Client: The target is the polymerase beta nucleotidyltransferase domain-containing protein from Pseudomonadota.

Target sequence: MPLDLRPDHLAMVMAILHRQVPDREVWAFGSRAKGGARRTSDLDLCVIGQTPLPYETAAHLRMDFSESDIPYTIDLVDWANTSPAFRRIIESERVVIKKPCG

Starting minibinder sequence: SYEEQLRAVRRRFQAARRDIDALYDEIKAAGDSPKNQRKRRFLLQLAKDVDRYLRQLDEPDADPLKLATRVQQLEAEVDRLAASD

The two are predicted to dock like this:
């Protein structure tokens, strides 16, 4: 089971990601991707890219997730601002949930 | 050590919270343009994140590497917002 997430929650996540970051690859990691998640566990997402997300895009993502019916927190990590040590952890746990549009 | 790492991360989140509050007040004083409204909303979301991470630091399974990465990301976001025009 690659991602421990209800299908309706995944659909909400995907709709937000396609609207806000259509041109970015997005990975899930953490307990919902590697196993061991609780019902209340965060969903850890990493937005892939060579440059950081503009702050307005990051703000829109946070706002859209907070306004959704998802009962746990969507925790967004920006790959461009992530240390090599943590990048290795994310890579070892990753489930690719979104490819760039095109 | 584990405990020293958690204390260091906590201090960084607390400092980031003060920076967020100061920047929010600065932007509020600068006027209510649509750009400033968006910046203040983003700062409120960052403040919510800091408060959540501070609560996670008090849990018995707190992960200092995860939380250090989160505070680093949040510090960078605050800096980018502060530098934006």
């Amino acid at each position: 089971m690659p991602l421990d997430l209800r299908p309706d929650h995944l659909a909400m996540v995907m709709a937000i990601l396609h609207r806000q970051v259509p041109d970015r690859e997005v990975w899930a990691f953490g307990s919902r991707a590697k196993g061991g998640a609780r019902r209340t566990s965060d969903l850890d997402l990493c937005v892939i890219g060579q440059t950081p997300l503009p702050y307005e895009t990051a703000a829109h993502l946070r706002m859209d997730f907070s306004e959704s019916d998802i009962p746990y927190t969507i925790d967004l990590v920006d790959w461009a601002n992530t240390s090599p040590a943590f990048r290795r952890i994310i890579e070892s746990e990753r489930v690719v949930i979104k490819k760039p549009c095109g | 050590s584990y405990e020293e790492q958690l204390r260091a991360v906590r201090r960084r989140f607390q400092a980031a919270r003060r920076d967020i509050d100061a920047l929010y007040d600065e932007i509020k004083a600068a006027g209510d343009s649509p750009k400033n409204q968006r910046k203040r909303r983003f700062l409120l979301q960052l403040a919510k994140d800091v408060d959540r991470y501070l609560r996670q630091l008090d849990e018995p399974d707190a992960d200092p590497l995860k939380l250090a990465t989160r505070v680093q990301q949040l510090e960078a976001e605050v800096d980018r917002l502060a530098a934006s025009d």

Consultant: Every structure and binding outcome here is a computed prediction, not a measurement.

Client: Compared with the starting design, does L81R improve binding?

Consultant: No, predicted binding declines sharply. Leu81, on the binder's third helix, rests against the target's Tyr55, and with arginine there the binder has no reliably modelled placement. A charged side chain probably makes a poor substitute for leucine against that aromatic ring.

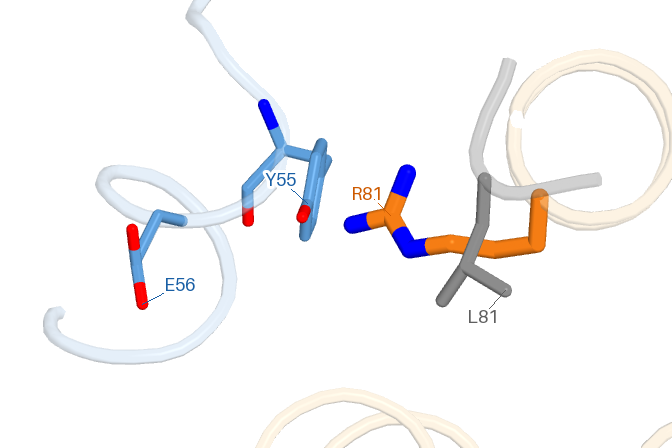
L81R beside target Tyr55 and Glu56, with the old side chain in gray, the new one in orange and target residues in blue. These views use one predicted model apiece and draw its polar contacts as dashes; the description keeps to bonds found in a majority of the models.

Client: Would R7E hurt how the binder sticks?

Consultant: No, it likely has no real effect. Position 7 is on the binder's first helix, where neither side chain keeps a contact with the target, which may be why reversing the charge is tolerated. The mutation is not kept.

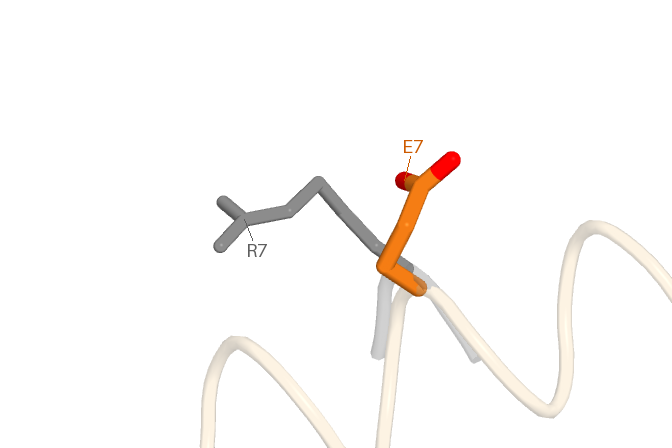
R7E, with no target residue near enough to draw.

Client: What happens to binding with F42S?

Consultant: It is predicted to fall steeply. Phe42, on the binder's second helix, nestles among the target's Tyr55, Ala58, Ala59 and Arg62. The serine variant has no dependable bound arrangement, presumably because a small polar group cannot cover the surface that the ring buries.

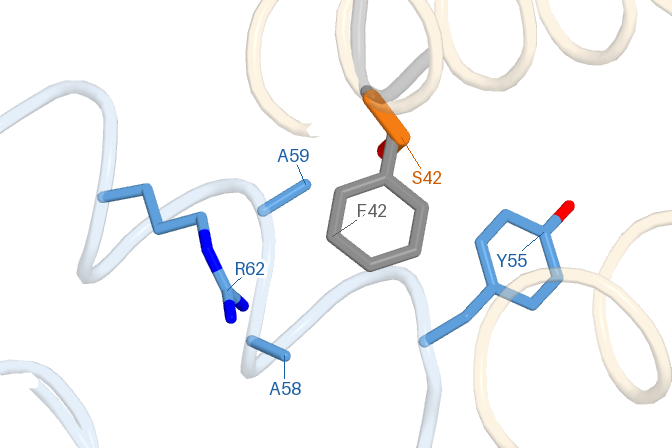
F42S laid onto the earlier design's pose, with target Tyr55, Ala58, Ala59 and Arg62.

Client: After Q73L, does the binder attach better than before?

Consultant: No, it is expected to attach less well. Gln73, on the binder's third helix, touches the target's Val77 and hydrogen-bonds to its Thr82. With leucine, the binder's placement becomes uncertain. Leucine's side chain cannot form hydrogen bonds, so this site seems to need a polar group.

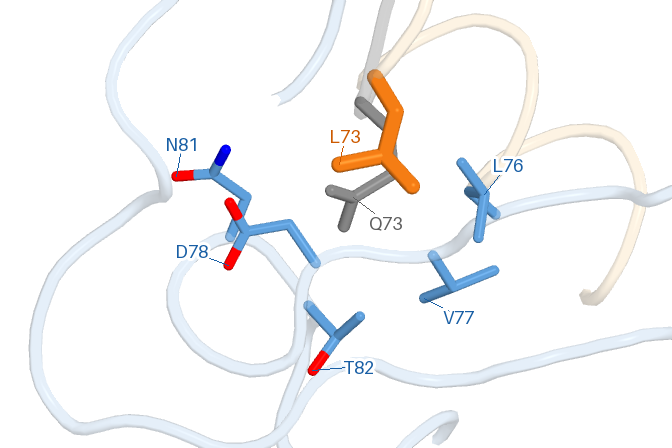
Q73L with target Leu76, Val77, Asp78, Asn81 and Thr82.

Client: Does Y53A improve on the best design so far?

Consultant: No, modelled binding declines. Tyr53, on the binder's second helix, lies against the target's Asp75 and hydrogen-bonds to it. Alanine has neither the ring nor the hydroxyl, which probably explains why no convincing complex emerges.

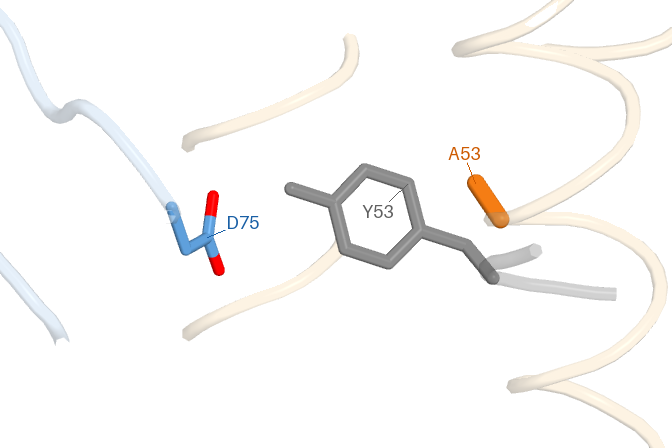
Y53A with target Asp75.

Client: Would Q37R weaken the binder's hold?

Consultant: No, little change is predicted. Neither glutamine nor arginine at this spot on the binder's second helix engages the target consistently, so the added charge apparently finds no partner. The starting sequence remains the best design so far.

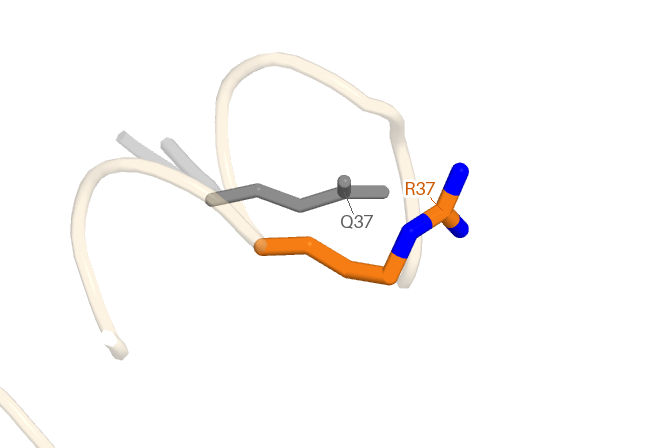
Q37R, with no target residue within drawing range.

Client: What does R38L do to binding?

Consultant: Predicted binding goes up greatly. Arg38, on the binder's second helix, forms a salt bridge with the target's Glu56. Leucine instead settles against that glutamate and the target's His60 and Met63. Burying a nonpolar side chain on this helical patch is plausibly worth more than a charge pair that competes with water. R38L is carried forward.

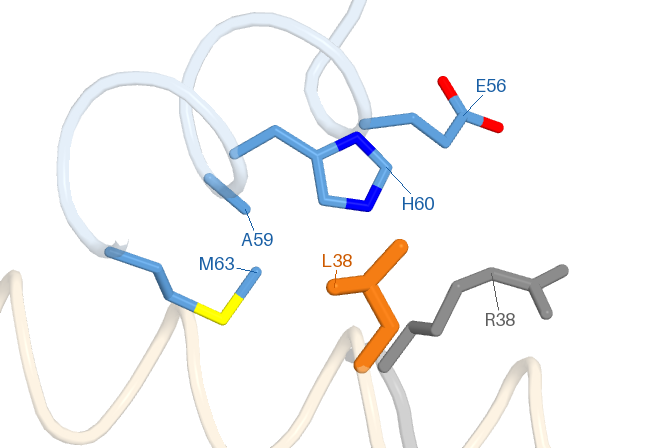
R38L with target Glu56, Ala59, His60 and Met63.

Client: With E77Q added, does the binder attach better?

Consultant: No, it is expected to attach about as before. Glu77, on the binder's third helix, makes a salt bridge with the target's Arg62, whereas glutamine only grazes that arginine and the target's Ala58. The bridge therefore seems to contribute little overall. The mutation is set aside.

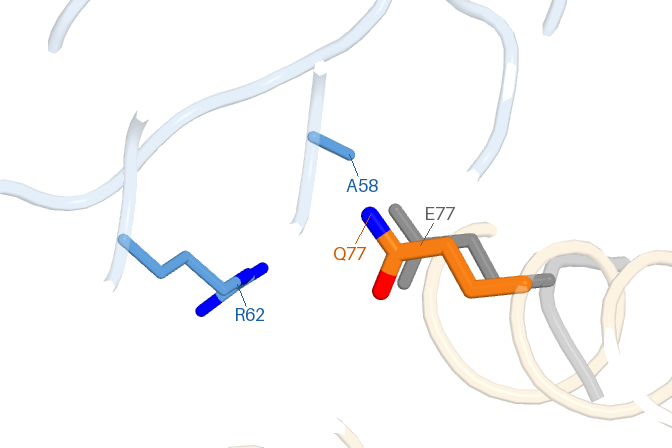
E77Q with target Ala58 and Arg62.

Client: Is binding better with R52N than in the best design so far?

Consultant: No, the prediction is much worse. Arg52, on the binder's second helix, forms salt bridges with the target's Asp42 and Asp75 and leans on its Thr73. Asparagine merely brushes that threonine, and the binder's Gln72 also loses a hydrogen bond to the backbone of target Asn81. This acidic patch appears to call for a long, positive side chain.

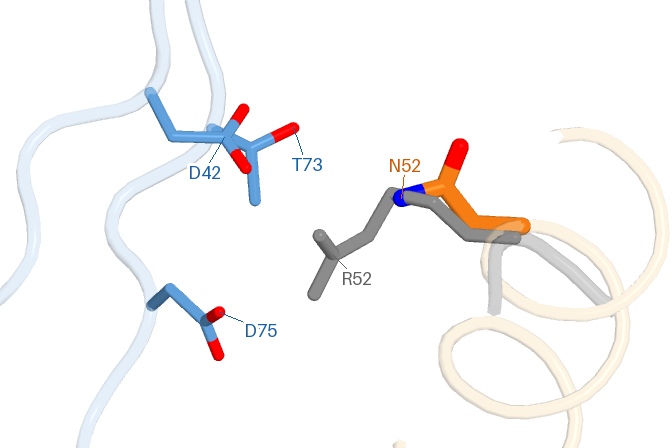
R52N with target Asp42, Thr73 and Asp75.

Client: Would Q73N hurt binding?

Consultant: No, it is actually predicted to help. In the best design so far, the binder's Gln73 hydrogen-bonds to the target backbone at Leu76 and Asp78 and touches target Val77 and Asp78. Asparagine keeps the valine contact and bonds to the target's Asp78 and Asn81 backbone, as well as its Thr82. Given the earlier leucine result, an amide seems to suit this site, with the shorter one fitting better. Q73N is kept.

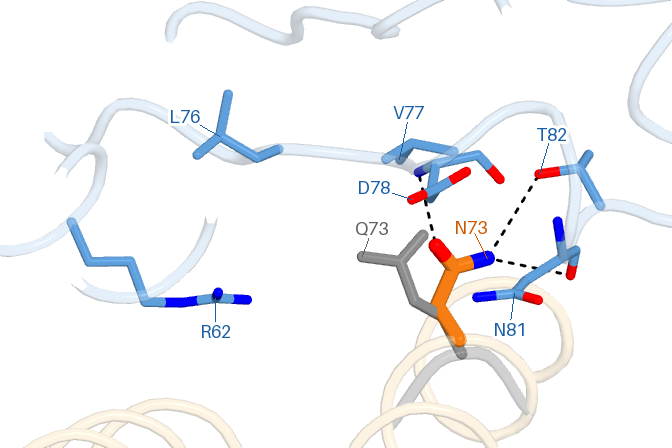
Q73N with target Leu76, Val77, Asp78, Asn81 and Thr82.

Client: What happens in the Q45L/R80Q variant?

Consultant: Modelled binding goes up. On the binder's second helix, Gln45 touches the target's Arg62, while leucine also reaches its Met63. On the third helix, the binder's Arg80 meets target Pro52 and hydrogen-bonds to the backbone of target Leu53. Glutamine bonds to the target backbone at both Leu53 and Tyr55, and lies against its Pro54 and Tyr55.

Elsewhere, the binder's Leu46 gains contact with target Arg62, while its Asn73 loses the bond to target Thr82. Extra nonpolar burial and the new backbone bond could each help, but this round cannot separate them. Both mutations are carried forward.

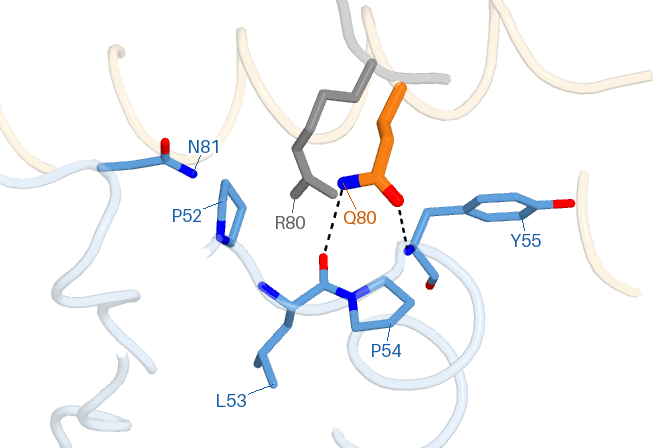
R80Q with target Pro52, Leu53, Pro54, Tyr55 and Asn81.

Client: After L46D/L81Y, does the binder attach better?

Consultant: No, it is predicted to attach far less well. The binder's Asp46 replaces leucine's contact with target Arg62 by a salt bridge, and its Tyr81 meets target Tyr55 as leucine does. However, the binder's Gln80 loses its bond to target Leu53 and its contact with target Pro54. Partly burying a charge may be costly, or the larger ring may crowd its neighbors; neither mutation can be blamed alone.

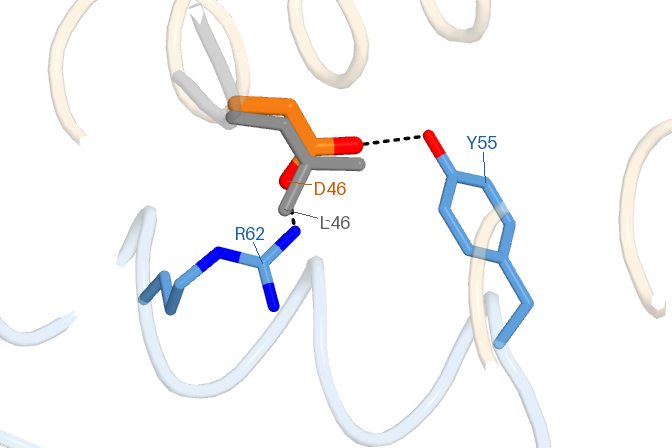
L46D with target Tyr55 and Arg62.

Client: Does L81I improve on the best design so far?

Consultant: No, computed binding is on a par. Isoleucine sits against the target's Tyr55 just as leucine does, suggesting that a nonpolar side chain of this size is enough. The binder retains Leu81.

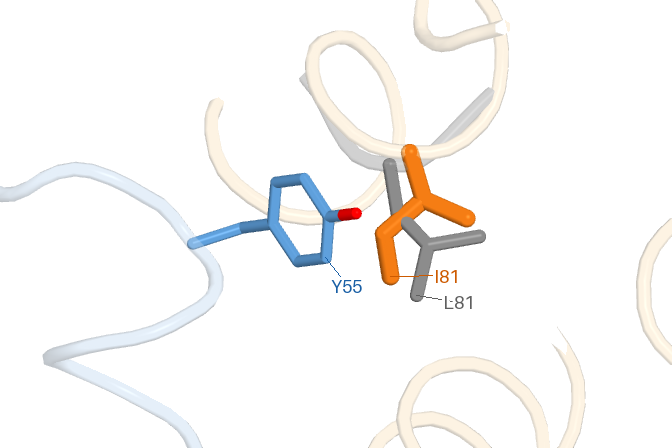
L81I with target Tyr55.

Client: Would R41Y hurt how the binder sticks?

Consultant: Yes, it is predicted to hurt. Arg41, on the binder's second helix, lies along the target's Met63 and forms a salt bridge with its Glu67. Tyrosine keeps only the methionine contact. The binder's Leu38 also parts from target Glu56, and its Gln80 from target Pro54. The bulky ring may unsettle the wider fit, so the missing bridge need not be the cause.

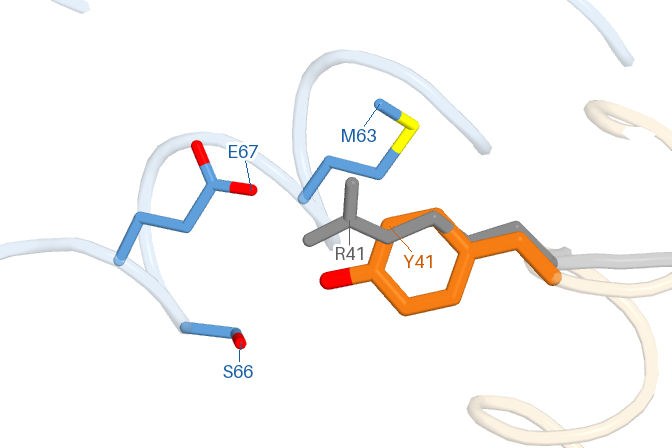
R41Y with target Met63, Ser66 and Glu67.

Client: What happens to binding with R41E?

Consultant: It is expected to stay put. Glutamate also keeps the contact with target Met63 and gives up the bridge to target Glu67. That makes the bridge look dispensable, and hints that tyrosine's drawback is its shape. The binder keeps Arg41.

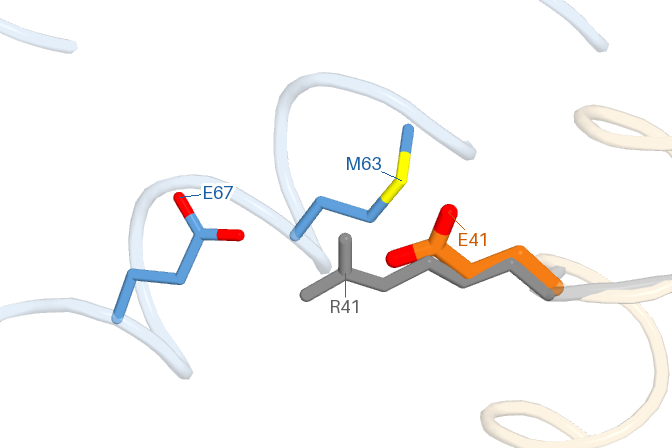
R41E with target Met63 and Glu67.

Client: Does the binder attach better after E77L?

Consultant: Yes, it is predicted to attach better. Binder position 77 trades its salt bridge with target Arg62 for nonpolar contact with target Tyr55 and Ala58. Some contacts lapse, including binder Phe42 with target Tyr55 and binder Leu46 with target Arg62. Since removing the charge with glutamine makes little difference in an earlier round, the gain probably comes from leucine's hydrophobic fit. E77L is kept.

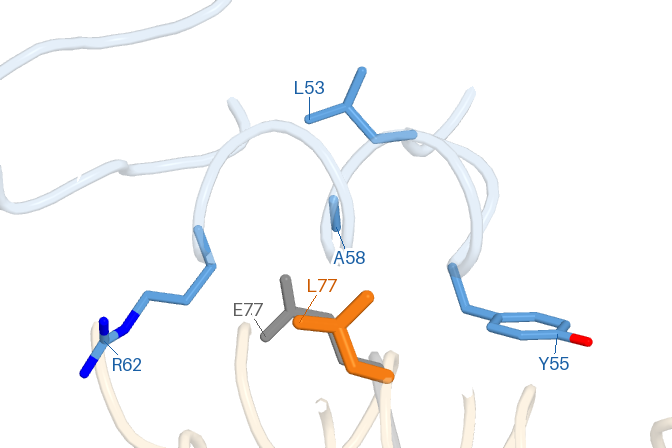
E77L with target Leu53, Tyr55, Ala58 and Arg62.

Client: Compared with the best design so far, does N73R/L81E improve binding?

Consultant: No, predicted binding drops heavily. At binder position 73, arginine exchanges the backbone bonds to target Asp78 and Asn81 for one to target Leu76, plus a salt bridge with that aspartate. The binder's Glu81 still touches target Tyr55 and adds a hydrogen bond to it, but the binder's Lys39 loses that ring, and its Thr69 and Gln72 lose target Thr82 and Asn81, respectively. Arginine may be too long, or glutamate too polar for its site; the pair leaves this unresolved.

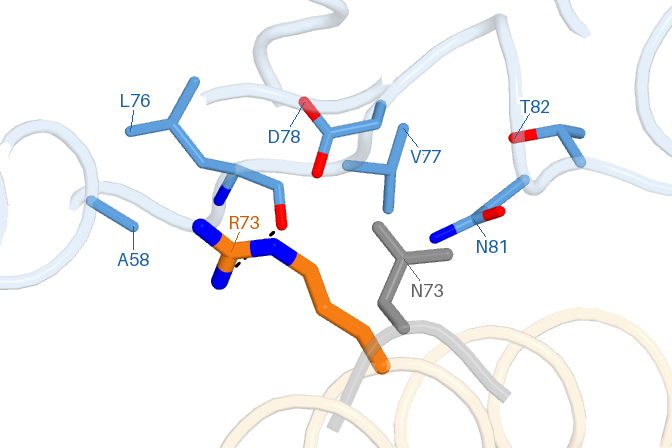
N73R with target Leu76, Val77, Asp78, Asn81 and Thr82.

Client: Would R70F hurt binding?

Consultant: No, no real effect is predicted. Arg70, on the binder's third helix, forms salt bridges with the target's Asp44 and Asp75 and rests on its Asp75 and Val77. Phenylalanine preserves the packing without the bridges. Meanwhile, the binder's Lys66 pairs with target Asp44, and its Arg52 switches from target Asp42 to Asp75, which may compensate. The mutation is not adopted.

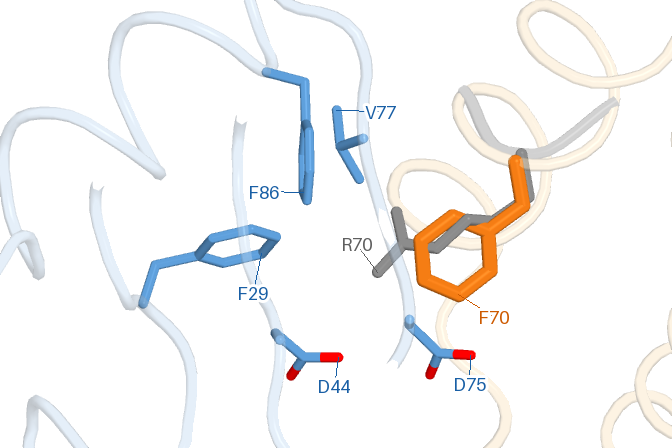
R70F with target Phe29, Asp44, Asp75, Val77 and Phe86.

Client: Which design is best overall?

Consultant: The one carrying R38L/Q45L/Q73N/E77L/R80Q. It is predicted to bind far better than the start, and its interface is modelled with confidence.

Its sequence is: SYEEQLRAVRRRFQAARRDIDALYDEIKAAGDSPKNQLKRRFLLLLAKDVDRYLRQLDEPDADPLKLATRVQNLEALVDQLAASD

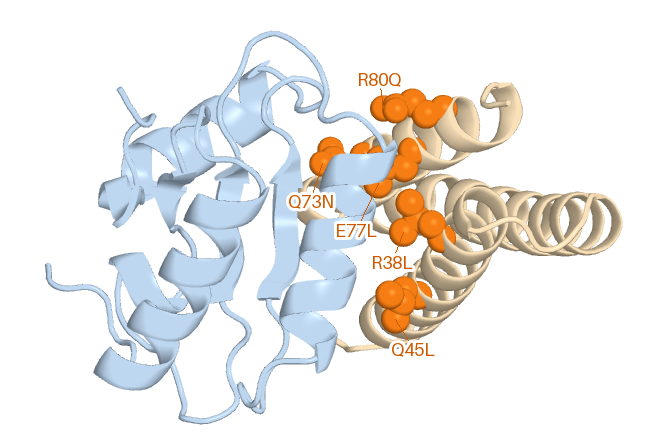
The whole final complex, with the target in pale blue, the binder in pale orange and side chains that differ from the start as orange spheres.

Client: What does this target want from a binder?

Consultant: The predictions favor nonpolar coverage of the target's helical face from Tyr55 to Met63, supplied by the binder's second and third helices. On the binder, that means an aromatic Phe42, leucines at 38 and 77, and leucine or isoleucine at 81. Its Leu45 and backbone-bonding Gln80 are favored as a pair.

On the target's strands and loops, they favor well-placed polar groups: the binder's long, positive Arg52 near target Asp42 and Asp75, its Tyr53 bonding to target Asp75, and its short amide Asn73 reaching the target backbone at Asp78 and Asn81. Binder positions 7, 37 and 70 tolerate the replacements tried, and 41 accepts either charge.

They argue against shrinking binder residues 42, 52 or 53, and against leucine at 73, tyrosine at 41 or arginine at 81. L46D/L81Y and N73R/L81E are disfavored as combinations. A salt bridge alone is a poor guide here: both of those pairs add one, while predicted binding improves at binder positions 38 and 77 when a bridge gives way to leucine.